# Editing a nanobody against a Paramecium Rad60/SUMO-like domain-containing protein

The structures and outcomes here come from a structural model: they are plausible predictions, untested by experiment.

Target: MSIKEIPIILVCKQKEKTYNVQVNIESSIEDLIIELHPLLQPGNQQQIVLHFGNMILNSKKQFKDYNIVKGSIIDIIIYTHGGIFLN

Starting nanobody: QVQLQESGGGLVQAGGSLRLSCAASGSITSSDGMGWYRQAPGKQREFVAISLRSSTRYAGSVKGRFTISRDNAKNTVYLQMNSLEPEDTAVYYCNVFDLLNNYWGQGTQVTVSA

A model of the two together, with the target as the first chain:
């Protein structure tokens, strides 16, 4: 494990799944969302959004742009929309 | 609104090849991933291959035999399947997504006979 990689916990209450993953703090939020896609297999008109506490994580930002540290818990929310877009 | 149409499935003998296509109709301004999944009878749908922005990933069971590619001018993703085995028999589904939208095709049957 490199100094730039940290362990975090991803929780998807909707799917009753928890993932323990290593993330590079210089990677983007969207990189993780893209990697989660084959694991969560969202349906049509669904999207994966990450929350850290009350914050919706901006897909264009990096993990280091947030106060995400070793052992942080990030919520995975699968949003169903009818033409309404987040971010 | 995007609609996905898979084609190229069929019956093939073990050791043979098939090329699946998935044409996306409608407006796709960007796509973050285009991929293929499959579901055999009585099993859960499983990941096969995905083309992401800067990387390509394959399930271990197909690595070296299957190749994903895409033609952006035609909004089409392909799955070249070589050295097919009876265990590859399944309905194959196309998936196209960006950060806001996620679309699934109706599926195409691939049957590999011994």
């Amino acid at each position: 494990m490199s100094i730039k990689e940290i362990p975090i916990i991803l929780v998807c209450k909707q799917k009753e799944k928890t993932y323990n993953v290593q993330v590079n703090i210089e990677s983007s939020i969207e990189d993780l969302i893209i990697e989660l896609h084959p694991l969560l297999q969202p349906g049509n008109q669904q999207q994966i959004v990450l929350h850290f506490g009350n914050m919706i994580l901006n897909s264009k930002k990096q993990f280091k742009d947030y106060n995400i540290v070793k052992g942080s818990i990030i919520d995975i929310i699968i949003y169903t929309h009818g033409g309404i877009f987040l971010n | 609104q995007v609609q996905l149409q898979e084609s190229g499935g069929g019956l093939v003998q073990a050791g043979g090849s098939l090329r699946l296509s998935c044409a996306a109709s409608g407006s796709i301004t960007s796509s973050d991933g285009m991929g293929w999944y499959r579901q055999a009878p009585g099993k859960q749908r499983e990941f096969v291959a995905i083309s992401l922005r800067s990387s390509t990933r394959y399930a271990g069971s197909v690595k070296g035999r299957f190749t994903i590619s895409r033609d952006n001018a035609k909004n089409t993703v392909y799955l070249q399947m070589n050295s097919l085995e009876p265990e590859d028999t399944a309905v194959y589904y196309c998936n196209v997504f960006d950060l806001l939208n996620n679309y699934w095709g109706q599926g195409t049957q691939v049957t590999v006979s011994a």

The site centres on a target helix bearing acidic Glu30, Asp31 and Glu35 alongside Ile33, Ile34, His37 and Pro38. A loop from Gln41 to Gln45 leads into a short strand, with Ser59, Lys60 and His81 nearby. The nanobody meets this surface with its binding loops, chiefly CDR2 and CDR3, and its framework.

Numbering is sequential along each chain, not an antibody scheme. Edited residues are always the nanobody's, and their contact partners the target's. Each variant is compared with the parent sequence, the best design so far.

## Valine in place of Leu99

Leu99 in CDR3 rests against Glu30 and Ile33. The prediction is essentially unchanged, and the parent sequence stays. The shorter valine reaches only Glu30, so touching Ile33 seems to matter little at this stage.

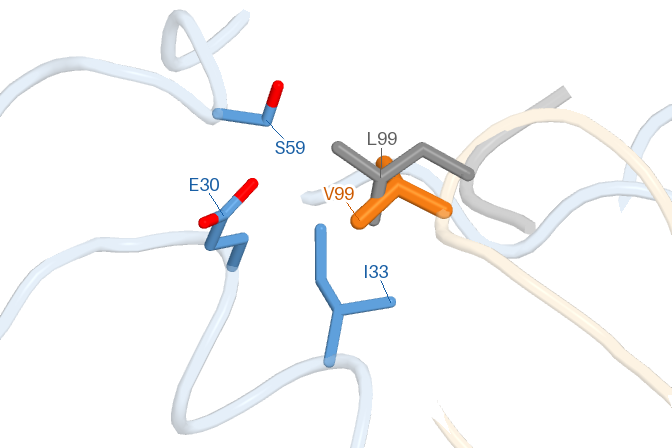
Valine in place of Leu99 near Glu30, Ile33 and Ser59, with the old side chain gray, the new one orange and target residues blue. Here and below, any dashes link polar atoms that lie close in one sampled model; only those that persist from model to model count as bonds in the text.

## Lysine in place of Arg53, tyrosine in place of Leu100

Arg53 in CDR2 forms a salt bridge with Glu30, while Leu100 in CDR3 only grazes Gln47 and His81. The pair brings a predicted gain, and both edits are kept. Lys53 finds no lasting partner, but Tyr100 makes a backbone hydrogen bond to His81. That bond may outweigh the lost bridge, though neither edit is tested alone.

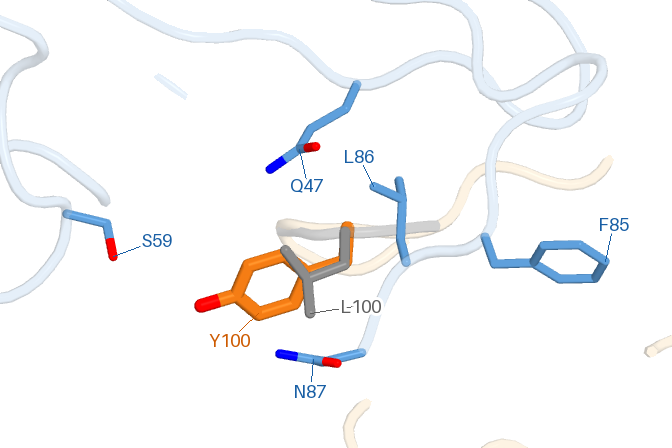
Tyrosine in place of Leu100, with the target's Gln47, Ser59 and Phe85.

## Tryptophan in place of Leu52, valine in place of Leu99, serine in place of Asn102

Leu52 touches Ile34, Leu99 touches Glu30 and Ile33, and Asn102 hydrogen-bonds to the backbone of Pro42 and Gly43. This variant is predicted to bind more tightly and becomes the parent sequence.

Trp52 spreads across Glu30, Asp31 and Ile34. Val99 adds Ile34 and a backbone hydrogen bond to Gln47, while Ser102 keeps the bond to Pro42. The nanobody's Asp32 loses Ile34. Fuller coverage of the helix may help, but the credit belongs to the combination.

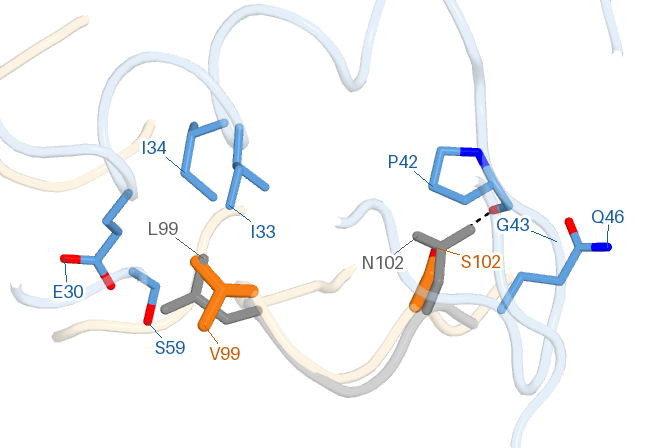
Valine in place of Leu99 and serine in place of Asn102, near the target's Glu30, Ile33, Ile34 and Pro42.

## Proline in place of Ser102

Ser102 lies against Pro42 and hydrogen-bonds to its backbone. The predicted loss is large, and serine stays. The model cannot place this variant reliably, perhaps because proline lacks a hydrogen-bond donor and constrains CDR3.

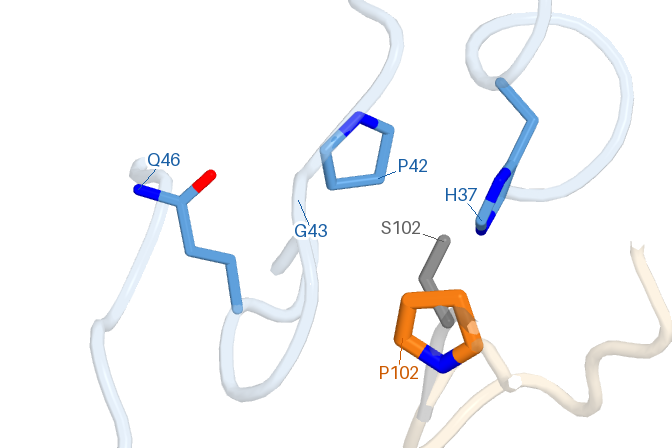
Proline in place of Ser102, with the target's His37, Pro42, Gly43 and Gln46.

## Leucine in place of Arg57

Arg57 in CDR2 forms a salt bridge with Glu35. The modelled interaction gets weaker, so arginine remains. Leucine makes no persistent contact, probably lacking both the reach and the charge to engage the glutamate.

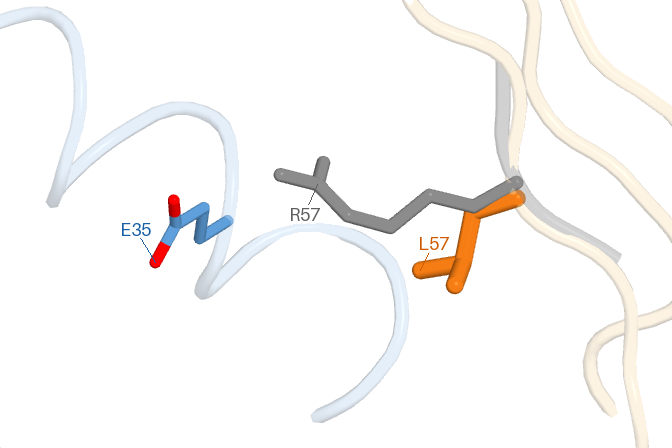
Leucine in place of Arg57, beside the target's Glu35.

## Glutamate in place of Ile50, lysine in place of Tyr100, aspartate in place of Asn101

Ile50 sits against Pro38, Tyr100 bonds to His81, and Asn101 brushes Gln46 and His81. By the model, this variant is far less likely to bind, and it is dropped. No dependable binding arrangement emerges. A charge against nonpolar Pro38 could be costly, but any of the edits may contribute.

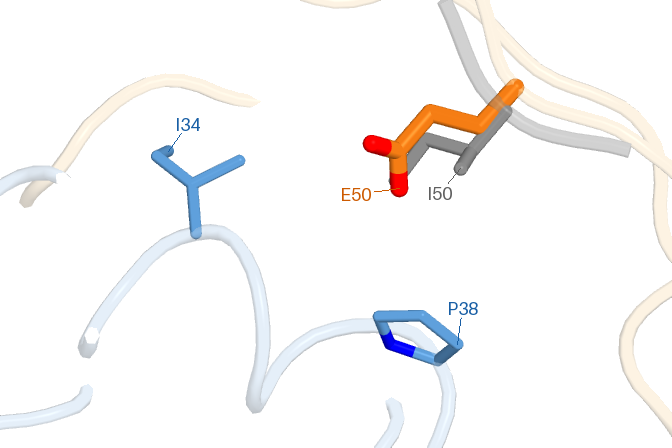
Glutamate in place of Ile50 near Ile34 and Pro38, with the variant overlaid on the parent sequence's pose.

## Phenylalanine in place of Tyr103

Tyr103 in CDR3 only skims Asn44. The variant comes out ahead in the prediction and is carried forward. Phe103 settles against Gln45, the nanobody's Ser102 gains a backbone-to-backbone hydrogen bond with Gln45, and its Trp104 meets Asn44. Removing the hydroxyl may let this stretch lie closer to the target loop.

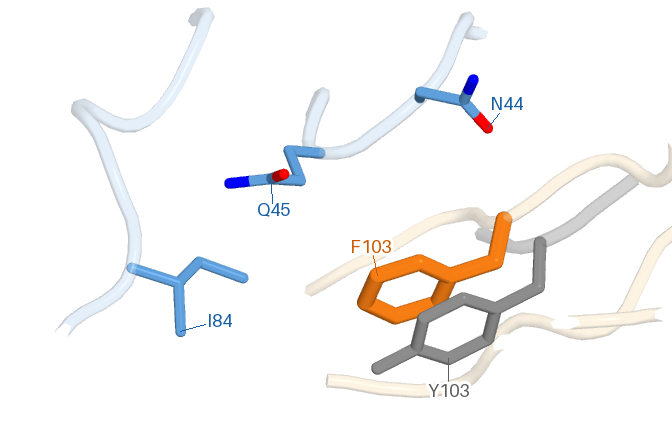
Phenylalanine in place of Tyr103, with the target's Asn44, Gln45 and Ile84.

## Serine in place of Asp98

Asp98 in CDR3 has only marginal contact with Ile34 and His37. Serine gives a predicted gain and joins the parent sequence. It makes a backbone hydrogen bond to His37, plausibly because a small, neutral residue approaches the acidic helix more easily.

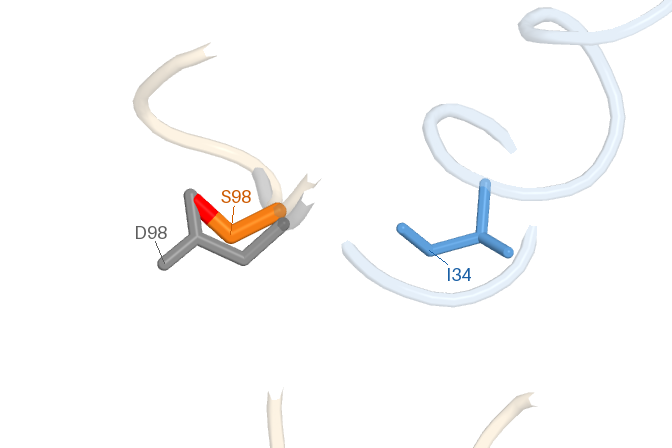
Serine in place of Asp98, near the target's Ile34.

## Arginine in place of Trp52, aspartate in place of Ser98, alanine in place of Val99

Trp52 covers Glu30 and Ile34, Ser98 bonds to His37, and Val99 nestles among Glu30, Ile33, Ile34 and Ser59. The variant is predicted to bind much more weakly and is set aside.

Arg52 forms salt bridges with Glu30 and Asp31, but the nanobody's Lys53 loses the bridge it has by now made with Glu30. Asp98 gives up the His37 bond, and Ala99 retains only Glu30 and the backbone bond to Gln47. New charge pairs apparently cannot make up for these losses.

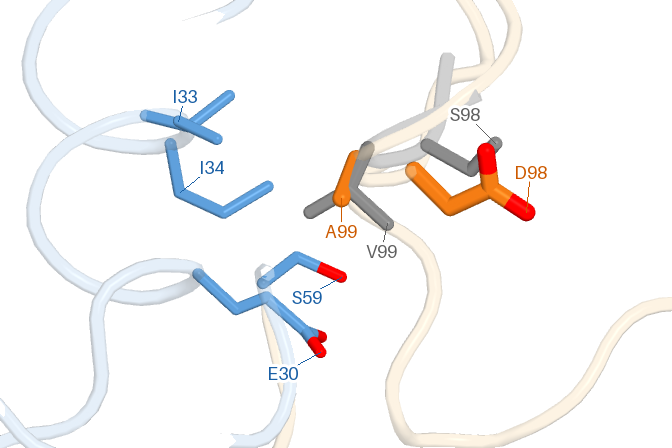
Alanine in place of Val99 and aspartate in place of Ser98, near Glu30, Ile33, Ile34 and Ser59.

## Tyrosine in place of Ser102

Besides holding Pro42, Ser102 now pairs its backbone with those of Gln45 and Gln46. Tyrosine falls far behind in the prediction and is discarded. The model finds no convincing placement, which suggests too little room for a ring.

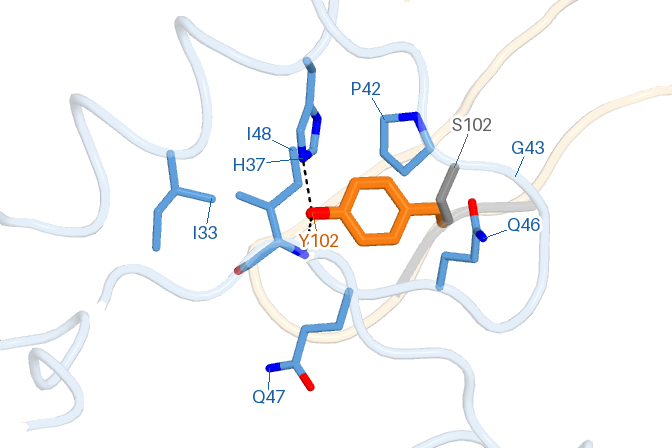
Tyrosine in place of Ser102, among the target's His37, Pro42, Gly43 and Gln46.

## Histidine in place of Lys53, aspartate in place of Ser98

Lys53 pairs with Glu30, and Ser98 bonds to His37. The result is a predicted loss, leaving the parent sequence unchanged. Both contacts fade to glancing ones. Aspartate again lacks the His37 bond, and the shorter, mostly uncharged histidine may add to the cost.

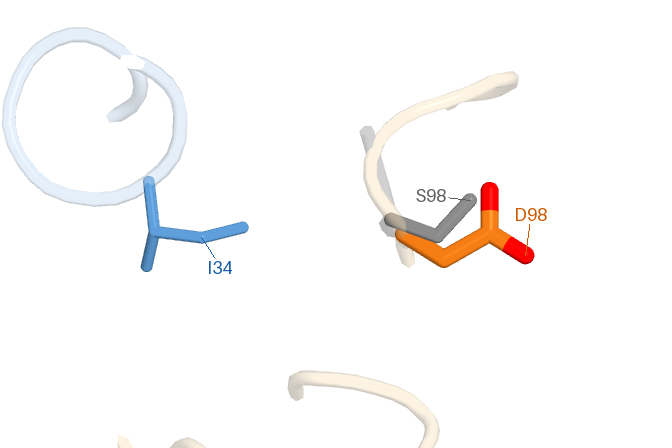
Aspartate in place of Ser98, near the target's Ile34.

## Asparagine in place of Ser102

Ser102 links Pro42, Gln45 and Gln46. With asparagine restored, the modelled interaction weakens, so serine stays. Asn102 keeps those links and adds His37 and Gly43, while the nanobody's Trp104 loses Asn44. The contacts do not clearly explain the result, though extra bulk may displace neighbours.

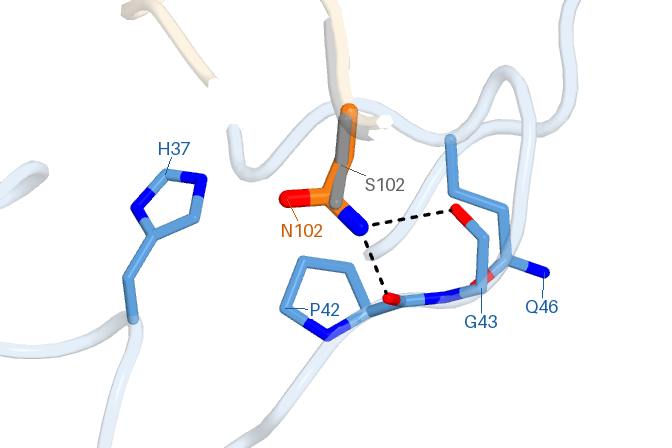
Asparagine in place of Ser102, with the target's His37, Pro42, Gly43 and Gln46.

## Isoleucine in place of Trp52, lysine in place of Val99

Trp52 and Val99 both touch Glu30 and Ile34, and valine also reaches Ile33 and Ser59. A large predicted loss rules this variant out. Ile52 touches only Ile34. Lys99 keeps the Gln47 backbone bond but loses valine's packing and approaches the target's Lys60. The nanobody's Phe97 and Ser98 lose helix contacts too. Poorer packing and charge repulsion probably combine.

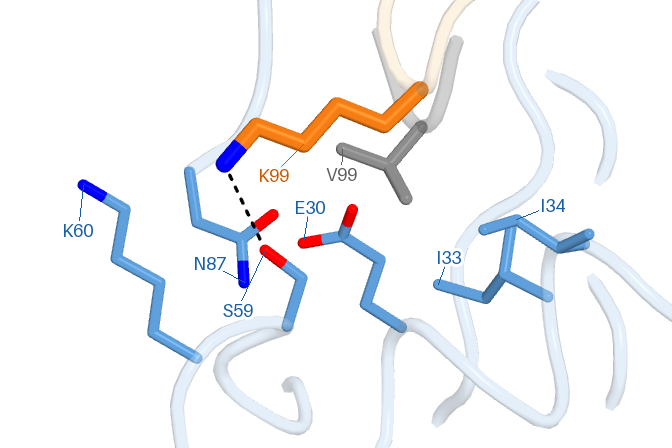
Lysine in place of Val99, with the target's Glu30, Ile33, Ile34 and Lys60.

## Arginine in place of Tyr100, alanine in place of Ser102

Tyr100 bonds to His81, and Ser102's hydroxyl bonds to Pro42. This variant is less likely to bind, by the model, and is not kept. The backbone bonds at both positions survive, but alanine cannot replace the hydroxyl's bond. That may explain the loss, although arginine could share responsibility.

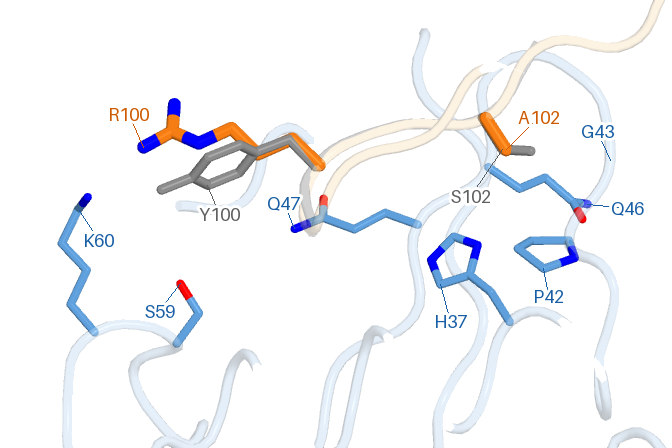
Alanine in place of Ser102 and arginine in place of Tyr100, near Pro42, Gln46, Gln47 and Lys60.

## Isoleucine in place of Phe103

Phe103 leans on Gln45. Isoleucine comes out behind in the prediction, and phenylalanine remains. Ile103 merely brushes Asn44, while the nanobody's Ser98 loses its His37 bond and its Asn101 loses Gln45. A flat, nonpolar ring seems to help position the rest of CDR3.

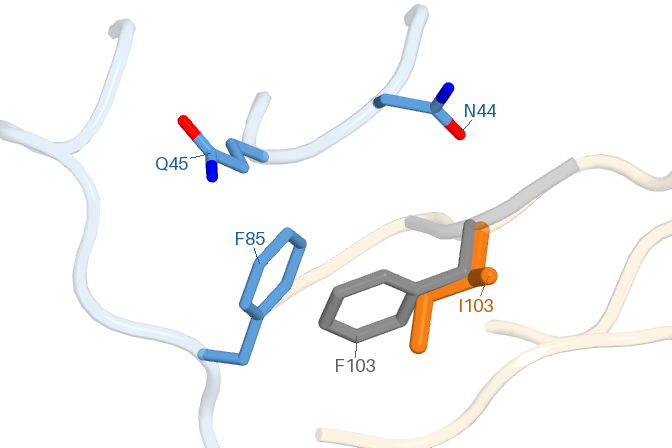
Isoleucine in place of Phe103, with the target's Asn44, Gln45 and Phe85.

## Tyrosine in place of Ile50

Ile50 in CDR2 contacts Pro38. The modelled interaction gets stronger, and the edit is kept. Tyr50 spans Pro38 and Ile34, probably burying more of the helix's nonpolar face.

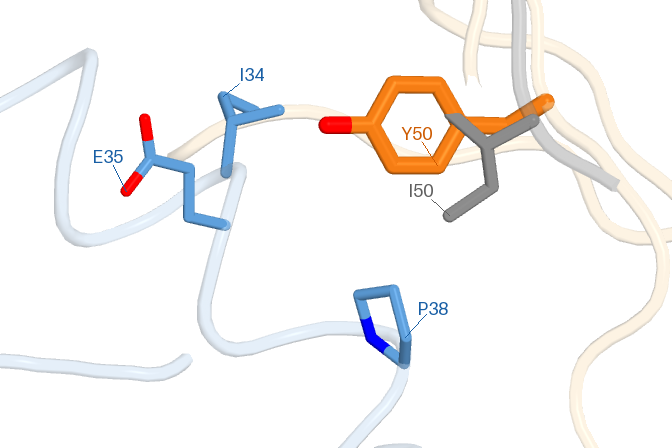
Tyrosine in place of Ile50, with the target's Ile34, Glu35 and Pro38.

## What this target wants from a binder

The Tyr50 variant is the best design overall, far ahead of the start in the prediction and with a confidently modelled interface.

Final nanobody: QVQLQESGGGLVQAGGSLRLSCAASGSITSSDGMGWYRQAPGKQREFVAYSWKSSTRYAGSVKGRFTISRDNAKNTVYLQMNSLEPEDTAVYYCNVFSVYNSFWGQGTQVTVSA

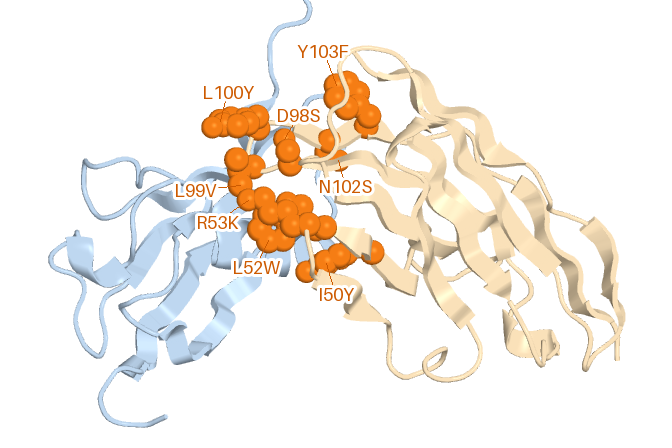
The final complex, with the target pale blue, the nanobody pale orange and side chains that differ from the start as orange spheres.

The predictions favor covering the target's Ile33, Ile34 and Pro38 with the nanobody's aromatic Tyr50, Trp52 and Phe97 and compact Val99, supported by framework Tyr37 and Phe47. Long, positive side chains at nanobody positions 53 and 57 suit the target's Glu30 and Glu35.

Along CDR3, they favor close backbone hydrogen bonding, with serine at 98 and 102 and phenylalanine at 103. Tyr100 bonds to His81, while framework Arg45 and Trp104 help hold the target loop.

The changes to avoid are aspartate at 98, leucine at 57, proline or larger side chains at 102, and isoleucine at 103. New charges at 50, 52, 99, 100 and 101 also look unfavorable, though they appear only in combination with other edits.